# Designing a nanobody against a bacterial cyclase

The target is a bacterial cyclase, possibly a single domain of it: MATAIIEHWLEDYDRWLKVYTEHGPARVAAGMAGATVNQDVNDPNHAYVIKKDADLAAFKAFMDNPELKELMQAAGVKDIRVHIIGEGSVHDG

The starting nanobody, numbered sequentially along its chain: QVQLAESGGGLVQAGGSLRLSCAASGRTFSIDEMGWFRQAPGKERDFVAGIRVKDGGAYYADSVKGRFTITRDNYKNTLYLQMDSLKPEDTAVYYCKGMVGLGSDWTWSSVWGQGTLVTVSS

Backbone model:
Amino acid sequence: MATAIIEHWLEDYDRWLKVYTEHGPARVAAGMAGATVNQDVNDPNHAYVIKKDADLAAFKAFMDNPELKELMQAAGVKDIRVHIIGEGSVHDG
Amino acid sequence: QVQLAESGGGLVQAGGSLRLSCAASGRTFSIDEMGWFRQAPGKERDFVAGIRVKDGGAYYADSVKGRFTITRDNYKNTLYLQMDSLKPEDTAVYYCKGMVGLGSDWTWSSVWGQGTLVTVSS
């Protein structure tokens, strides 16, 4: 289990969010439900999709689907950065 | 590291045809997918057509499906857009885009050409 963070740079956040929301059933079917969408406070077209407790094999299968890149192109995604990190721990706060 | 250059734009009457070209140079092996986008005056840049470099799978926006054909010459690293049955609403600056892999899985960035103007008169 890991935390996956997917940075998106977008032509238009609202257009992308509509497509992202419509793709929700595919995320549920792939075991990728429950991600949060977080906009950068200074750039509304820079969004972070954060999935905690990701099964890495399921994440890989979901991200490797060639139809996902097609959907991202059609939704106006410009750039993608992916970070796979360990689960967090709390220290002094 | 990747440069894209469009050509083939111009003025055409409605119902006519144009073929756009996009020559890719530089680190072209890193291009995973390519596409065409367009921006009409006062509007956002919209997706037109895309193609997967690996297997040649093409996909289209609903507004152009059946009228436009995207192809790629792997040997020349050149992307094409054949535009048939052109309409005045197809008037836009057309941009070539490459999705460039950045060395880690699923991470990529867009590289854009400078655009070529297509004007469709009625």

Every structure and binding outcome here is computed rather than measured.

## CDR2 and the aromatic residues of CDR3

What happens when the nanobody takes Y59P in CDR2 and D105F in CDR3?

Result: Computed binding goes down sharply, with no reliable placement on the target. Y59 lay against target E70 and hydrogen-bonded to Q73, while D105 only grazed target V82. Proline can neither reach nor bond as tyrosine does, though either mutation could be responsible.

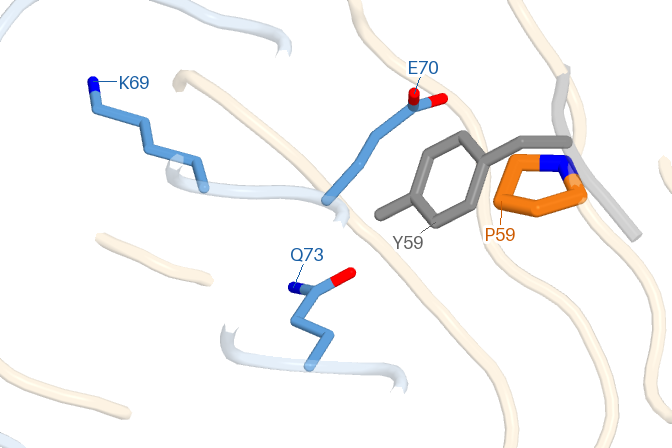
Y59P near target K69, E70 and Q73, with the old side chain gray, the new one orange and target residues blue. These views use one predicted model apiece and draw its polar contacts as dashes; some don't hold up in repeat predictions, and the text doesn't count them.

How does Y59K fare together with W106H and W108Y in CDR3?

Result: The design comes out far behind in the prediction, its position uncertain. W106 covered target F59, K60, M63 and V82, and W108 covered M72 and V77 through I80. Smaller, more polar rings plausibly fit these largely hydrophobic patches poorly, but Y59 is gone too.

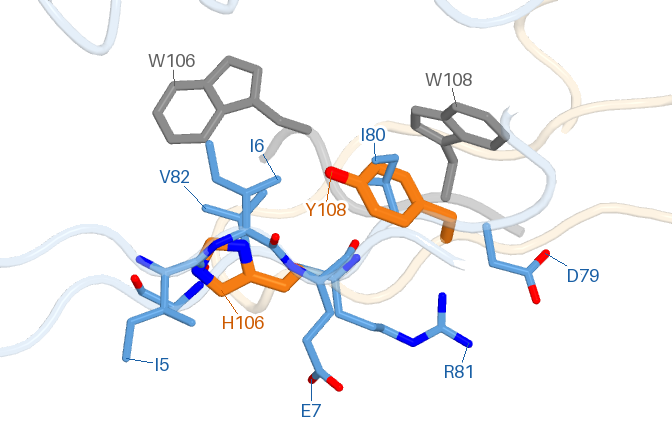
W108Y and W106H, laid onto the parent's pose, near target D79, I80, R81 and V82.

What if CDR2 alone changes, through R52Q and Y59N?

Result: The pair is expected to hurt greatly, and no dependable complex emerges. R52 touched target P66 and formed a salt bridge with E70. Two neutral amides remove both the charge and the ring that met that glutamate.

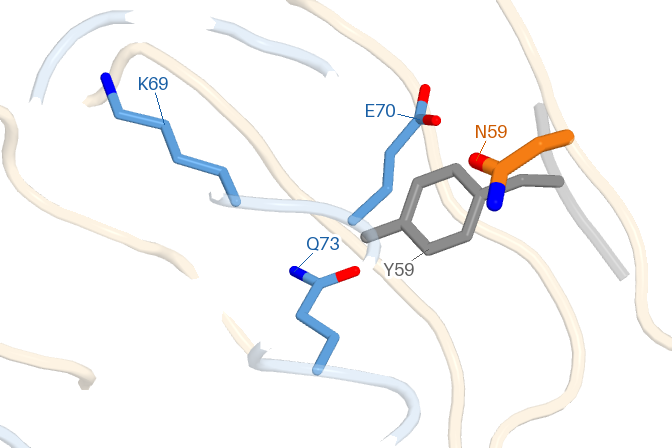
Y59N near target K69, E70 and Q73.

What do T107S and W108F do in CDR3?

Result: Computed binding goes up, making this the parent sequence. S107 keeps threonine's contact with target R81 and hydrogen bond to the V82 backbone. F108 loses K78 but retains the hydrophobic neighbours and backbone pairing with I80. New hydrogen bonds join the binder's M34 backbone to target Q73 and binder S109 to R81, perhaps reflecting a slightly better seating.

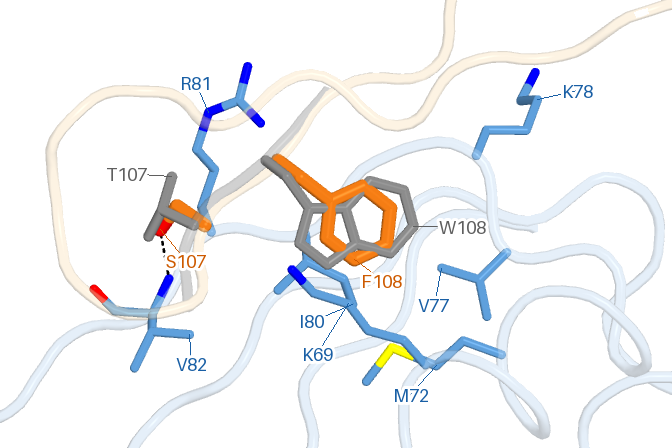
W108F and T107S near target M72, V77, I80, R81 and V82.

## CDR1 and the strand contacts of CDR3

How does the nanobody respond to G35R in CDR1 with D105S?

Result: The predicted effect is strongly negative, leaving the binding mode unresolved. G35 lightly touched target Q73, and D105 sat at the edge of V82. Arginine may need more room than glycine's place offers.

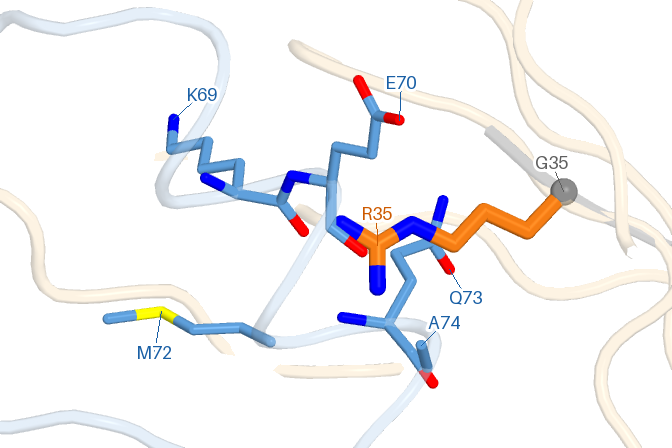
G35R, laid onto the parent's pose, near target M72, Q73 and A74.

What about E33L in CDR1 with S109Y in CDR3?

Result: Computed binding falls steeply. L33 extends glutamate's contact with target K69 to E70 and Q73, but Y109 gives up the hydrogen bond to R81 and only skims the strand. Binder M34 and F47 both lose Q73, suggesting that added bulk disturbs the fit.

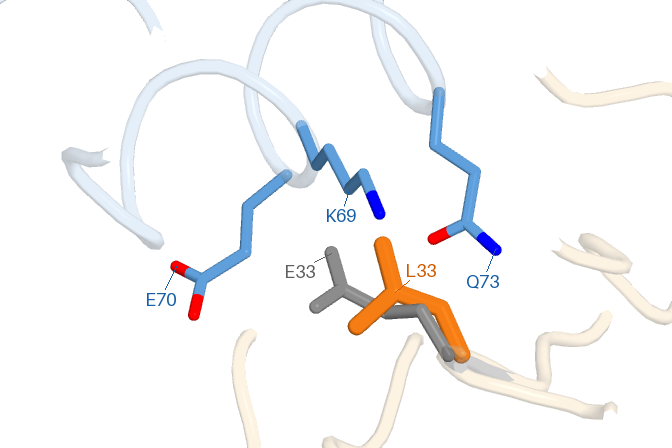
E33L near target K69, E70 and Q73.

Suppose the mutations are E33N and D105P instead?

Result: This design comes out ahead in the prediction and becomes the parent sequence. N33 only brushes target K69 and Q73, where glutamate rested on K69, and P105 stays marginal to V82. The contacts do not explain the gain; proline might steady the loop.

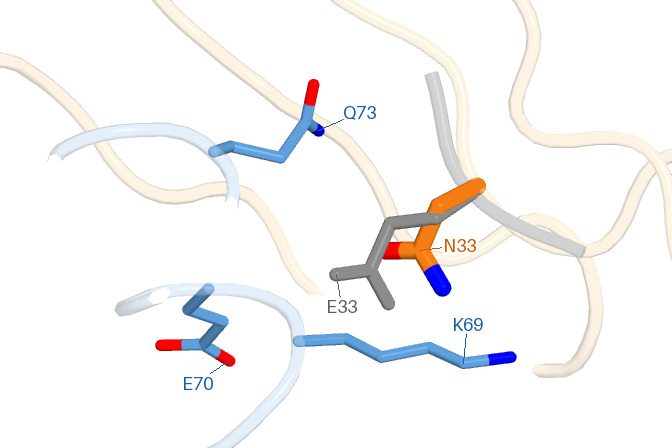
E33N near target K69, E70 and Q73.

Where do N33L and F108W take the new parent sequence?

Result: They are expected to hurt. L33 presses against target K69 and E70, while W108 trades K69 for V77, K78 and D79. Binder S109 gains a hydrogen bond to D79, but binder F47, K97 and M99 all lose contacts with Q73. Both designs containing L33 have weakened the hold on that glutamine.

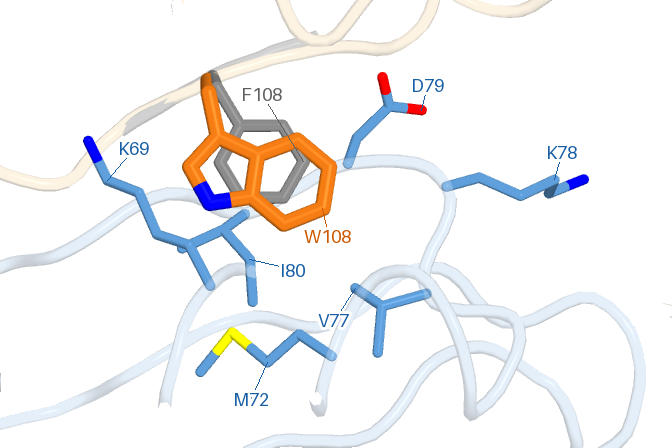
F108W near target M72, V77, K78, D79 and I80.

What if F108W comes with F29D in CDR1 and S109H?

Result: The predicted effect is positive, and all three enter the parent sequence. W108 again spreads over target M72 and V77 through I80. H109 lies against D79, replacing serine's hydrogen bond to R81. Position 29 has no steady target contact before or after. No mutation can be credited alone, but tryptophan's presence here casts more suspicion on L33 in the previous design.

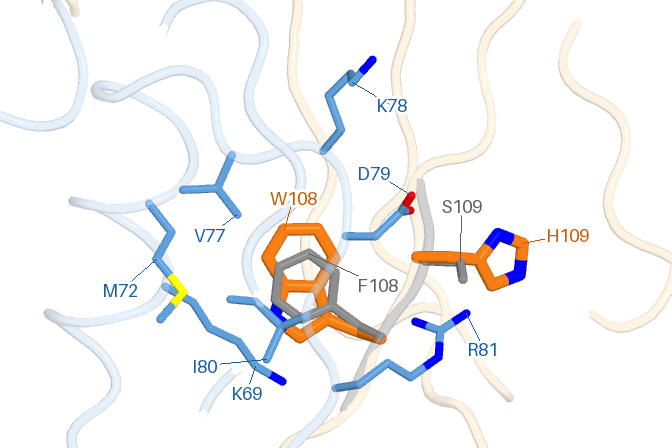
F108W and S109H near target M72, V77, D79, I80 and R81.

## Contacts along the target's helix and strand

How does G35R do alongside M99Q in CDR3?

Result: Computed binding drops heavily, and the nanobody finds no convincing position. M99 rested on target K69 and Q73, a contact that polar glutamine may serve less well. Both designs with R35 lose a clear placement, consistent with crowding near Q73.

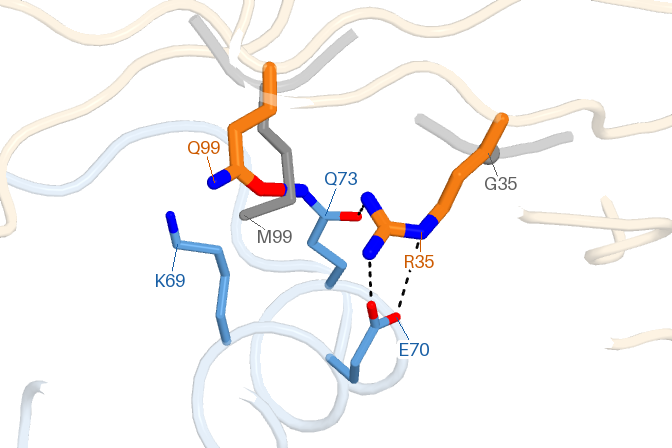
M99Q and G35R near target K69, E70 and Q73.

What follows from P105E, S107V and H109S, all in CDR3?

Result: The trio comes out far behind in the prediction, without a trustworthy complex. Valine lacks a hydroxyl where S107 hydrogen-bonded to the target's V82 backbone. The proline near V82 and the histidine against D79 also disappear, so the cause stays open.

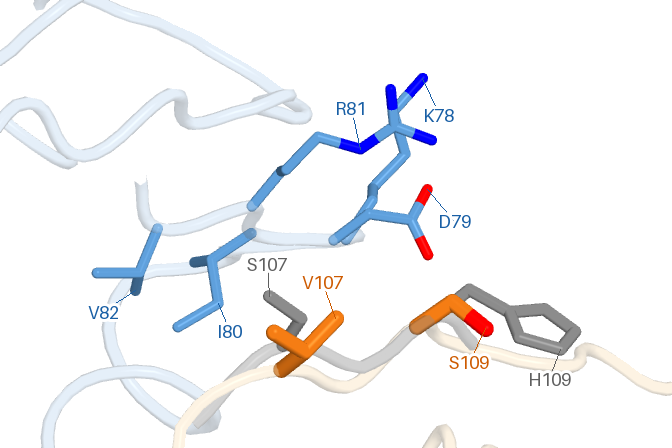
S107V and H109S near target D79, I80, R81 and V82.

What is the effect of Y59R with S107A?

Result: These mutations are expected to hurt badly. Despite its complementary charge, R59 merely skims target E70 and its neighbours, and the hydrogen bond to Q73 is lost. A107 loses the bond to V82 and most contact with R81. Binder R52 settles against E70, apparently without compensating.

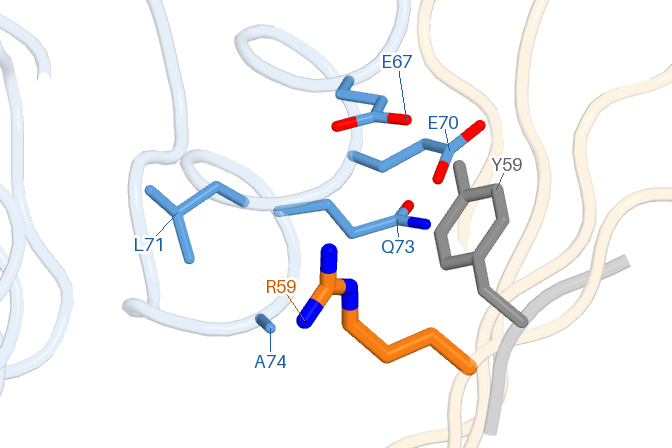
Y59R near target E67, E70, L71, Q73 and A74.

How do M99Q, H109T and S110Q fare in CDR3?

Result: Computed binding goes far down. Q99 retains only faint contact with target K69 and Q73, while T109 hydrogen-bonds to D79. Q110 keeps the backbone pairing with K78 but loses serine's extra bond to that backbone. Framework R45 and D46 also lose their salt bridges with target E11 and R15, hinting that the whole nanobody shifts.

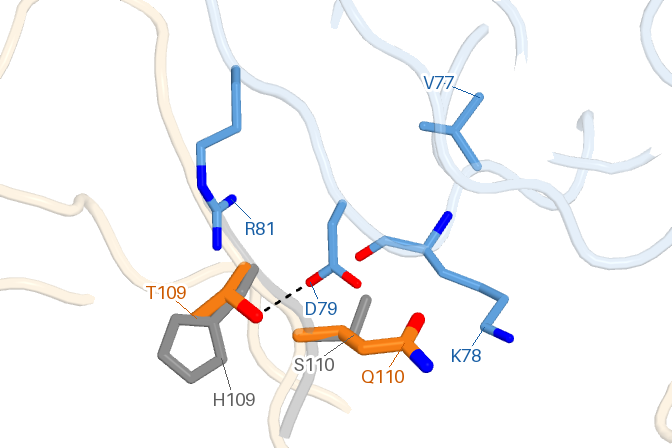
S110Q and H109T near target V77, K78, D79 and R81.

What happens with threonine at two positions, through Y59T and S107T?

Result: The predicted effect is large and negative. T59 scarcely reaches target E70 and makes no bond to Q73. T107 preserves serine's contacts, although binder L102 loses R81. Since the starting design accommodated T107, losing tyrosine is the likelier cause.

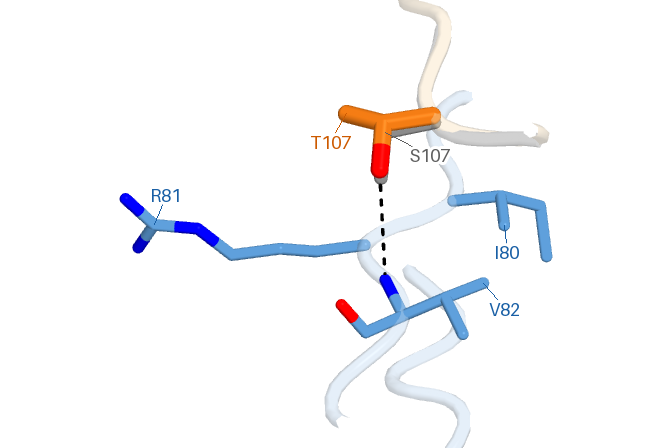
S107T near target I80, R81 and V82.

What do L102G, P105D and H109S make of CDR3?

Result: Computed binding stays about level, and the parent sequence is kept. G102 exchanges leucine's contact with target R81 for a backbone hydrogen bond to K69. D105 remains peripheral, S109 only brushes K78 and D79, and framework F37 loses Q73. These positions seem adaptable, unless opposing effects cancel, which makes S107V a stronger suspect in the earlier design containing H109S.

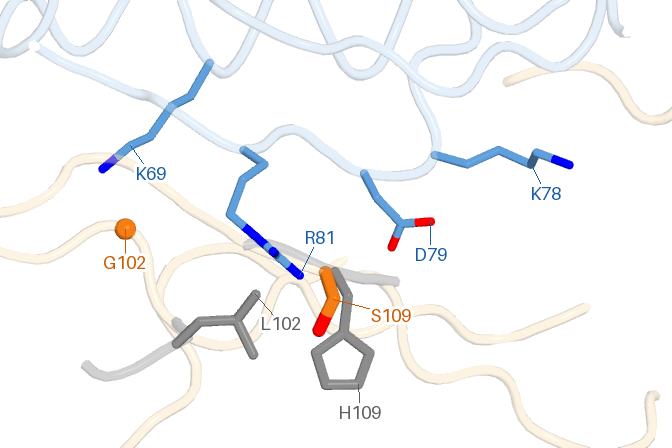
H109S and L102G near target K69, K78, D79 and R81.

How do G50D and Y59L in CDR2 combine with S110N?

Result: The design lands far behind in the prediction. G50 just touched target Q73, whereas D50 puts a negative charge beside E70, probably repelling it. L59 still meets E70 but cannot hydrogen-bond to Q73. N110 does bond to Q73 and keeps backbone pairing with K78, yet loses serine's other strand contacts. Binder D32 and M34 also lose contacts with the helix.

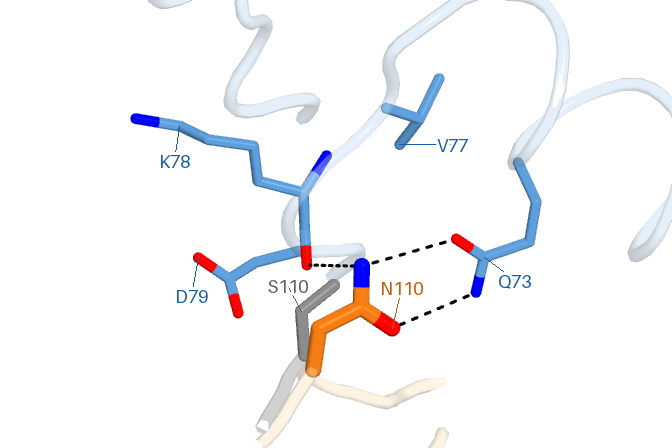
S110N near target Q73, V77, K78 and D79.

## What this target wants

The best design carries F29D, E33N, D105P, T107S and S109H, and comes out far ahead of the start in the prediction, with a confidently modelled interface: QVQLAESGGGLVQAGGSLRLSCAASGRTDSIDNMGWFRQAPGKERDFVAGIRVKDGGAYYADSVKGRFTITRDNYKNTLYLQMDSLKPEDTAVYYCKGMVGLGSPWSWHSVWGQGTLVTVSS

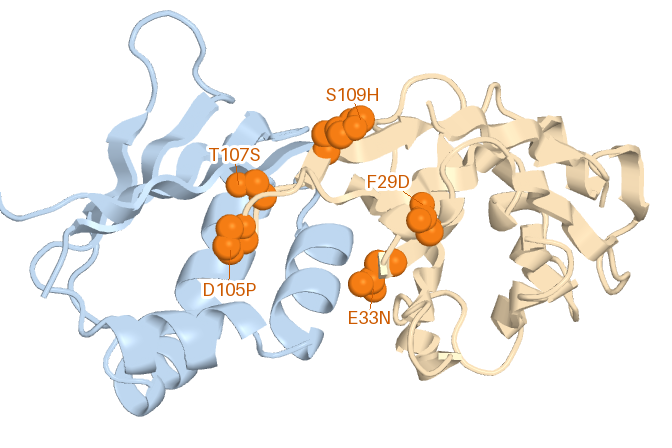
The final complex, with the target pale blue, the nanobody pale orange and side chains that differ from the start as orange spheres.

Along the target's K78 to V82 strand, the predictions favor a CDR3 that pairs through the backbone at 108 and 110 and lays large aromatic rings on hydrophobic surface. That means W106, and tryptophan or phenylalanine at 108. They also favor small hydroxyl side chains: serine or threonine at 107, and serine at 110. Binder positions 102, 105 and 109 appear more flexible.

At the target's K69 to A74 helix, the predictions favor Y59, whose ring meets E70 while it hydrogen-bonds to Q73. Every design replacing it fares far worse, though always with other mutations. Binder M99 supplies a nonpolar contact, and a small polar residue suits 33. The best design also retains salt bridges from binder D32, R45, D46 and R52 to target K69, E11, R15 and E70, respectively.

With the same caution about combined mutations, the predictions argue against arginine at binder position 35, leucine at 33, glutamine at 99, an acid at 50 facing target E70, and losing the hydroxyl at 107.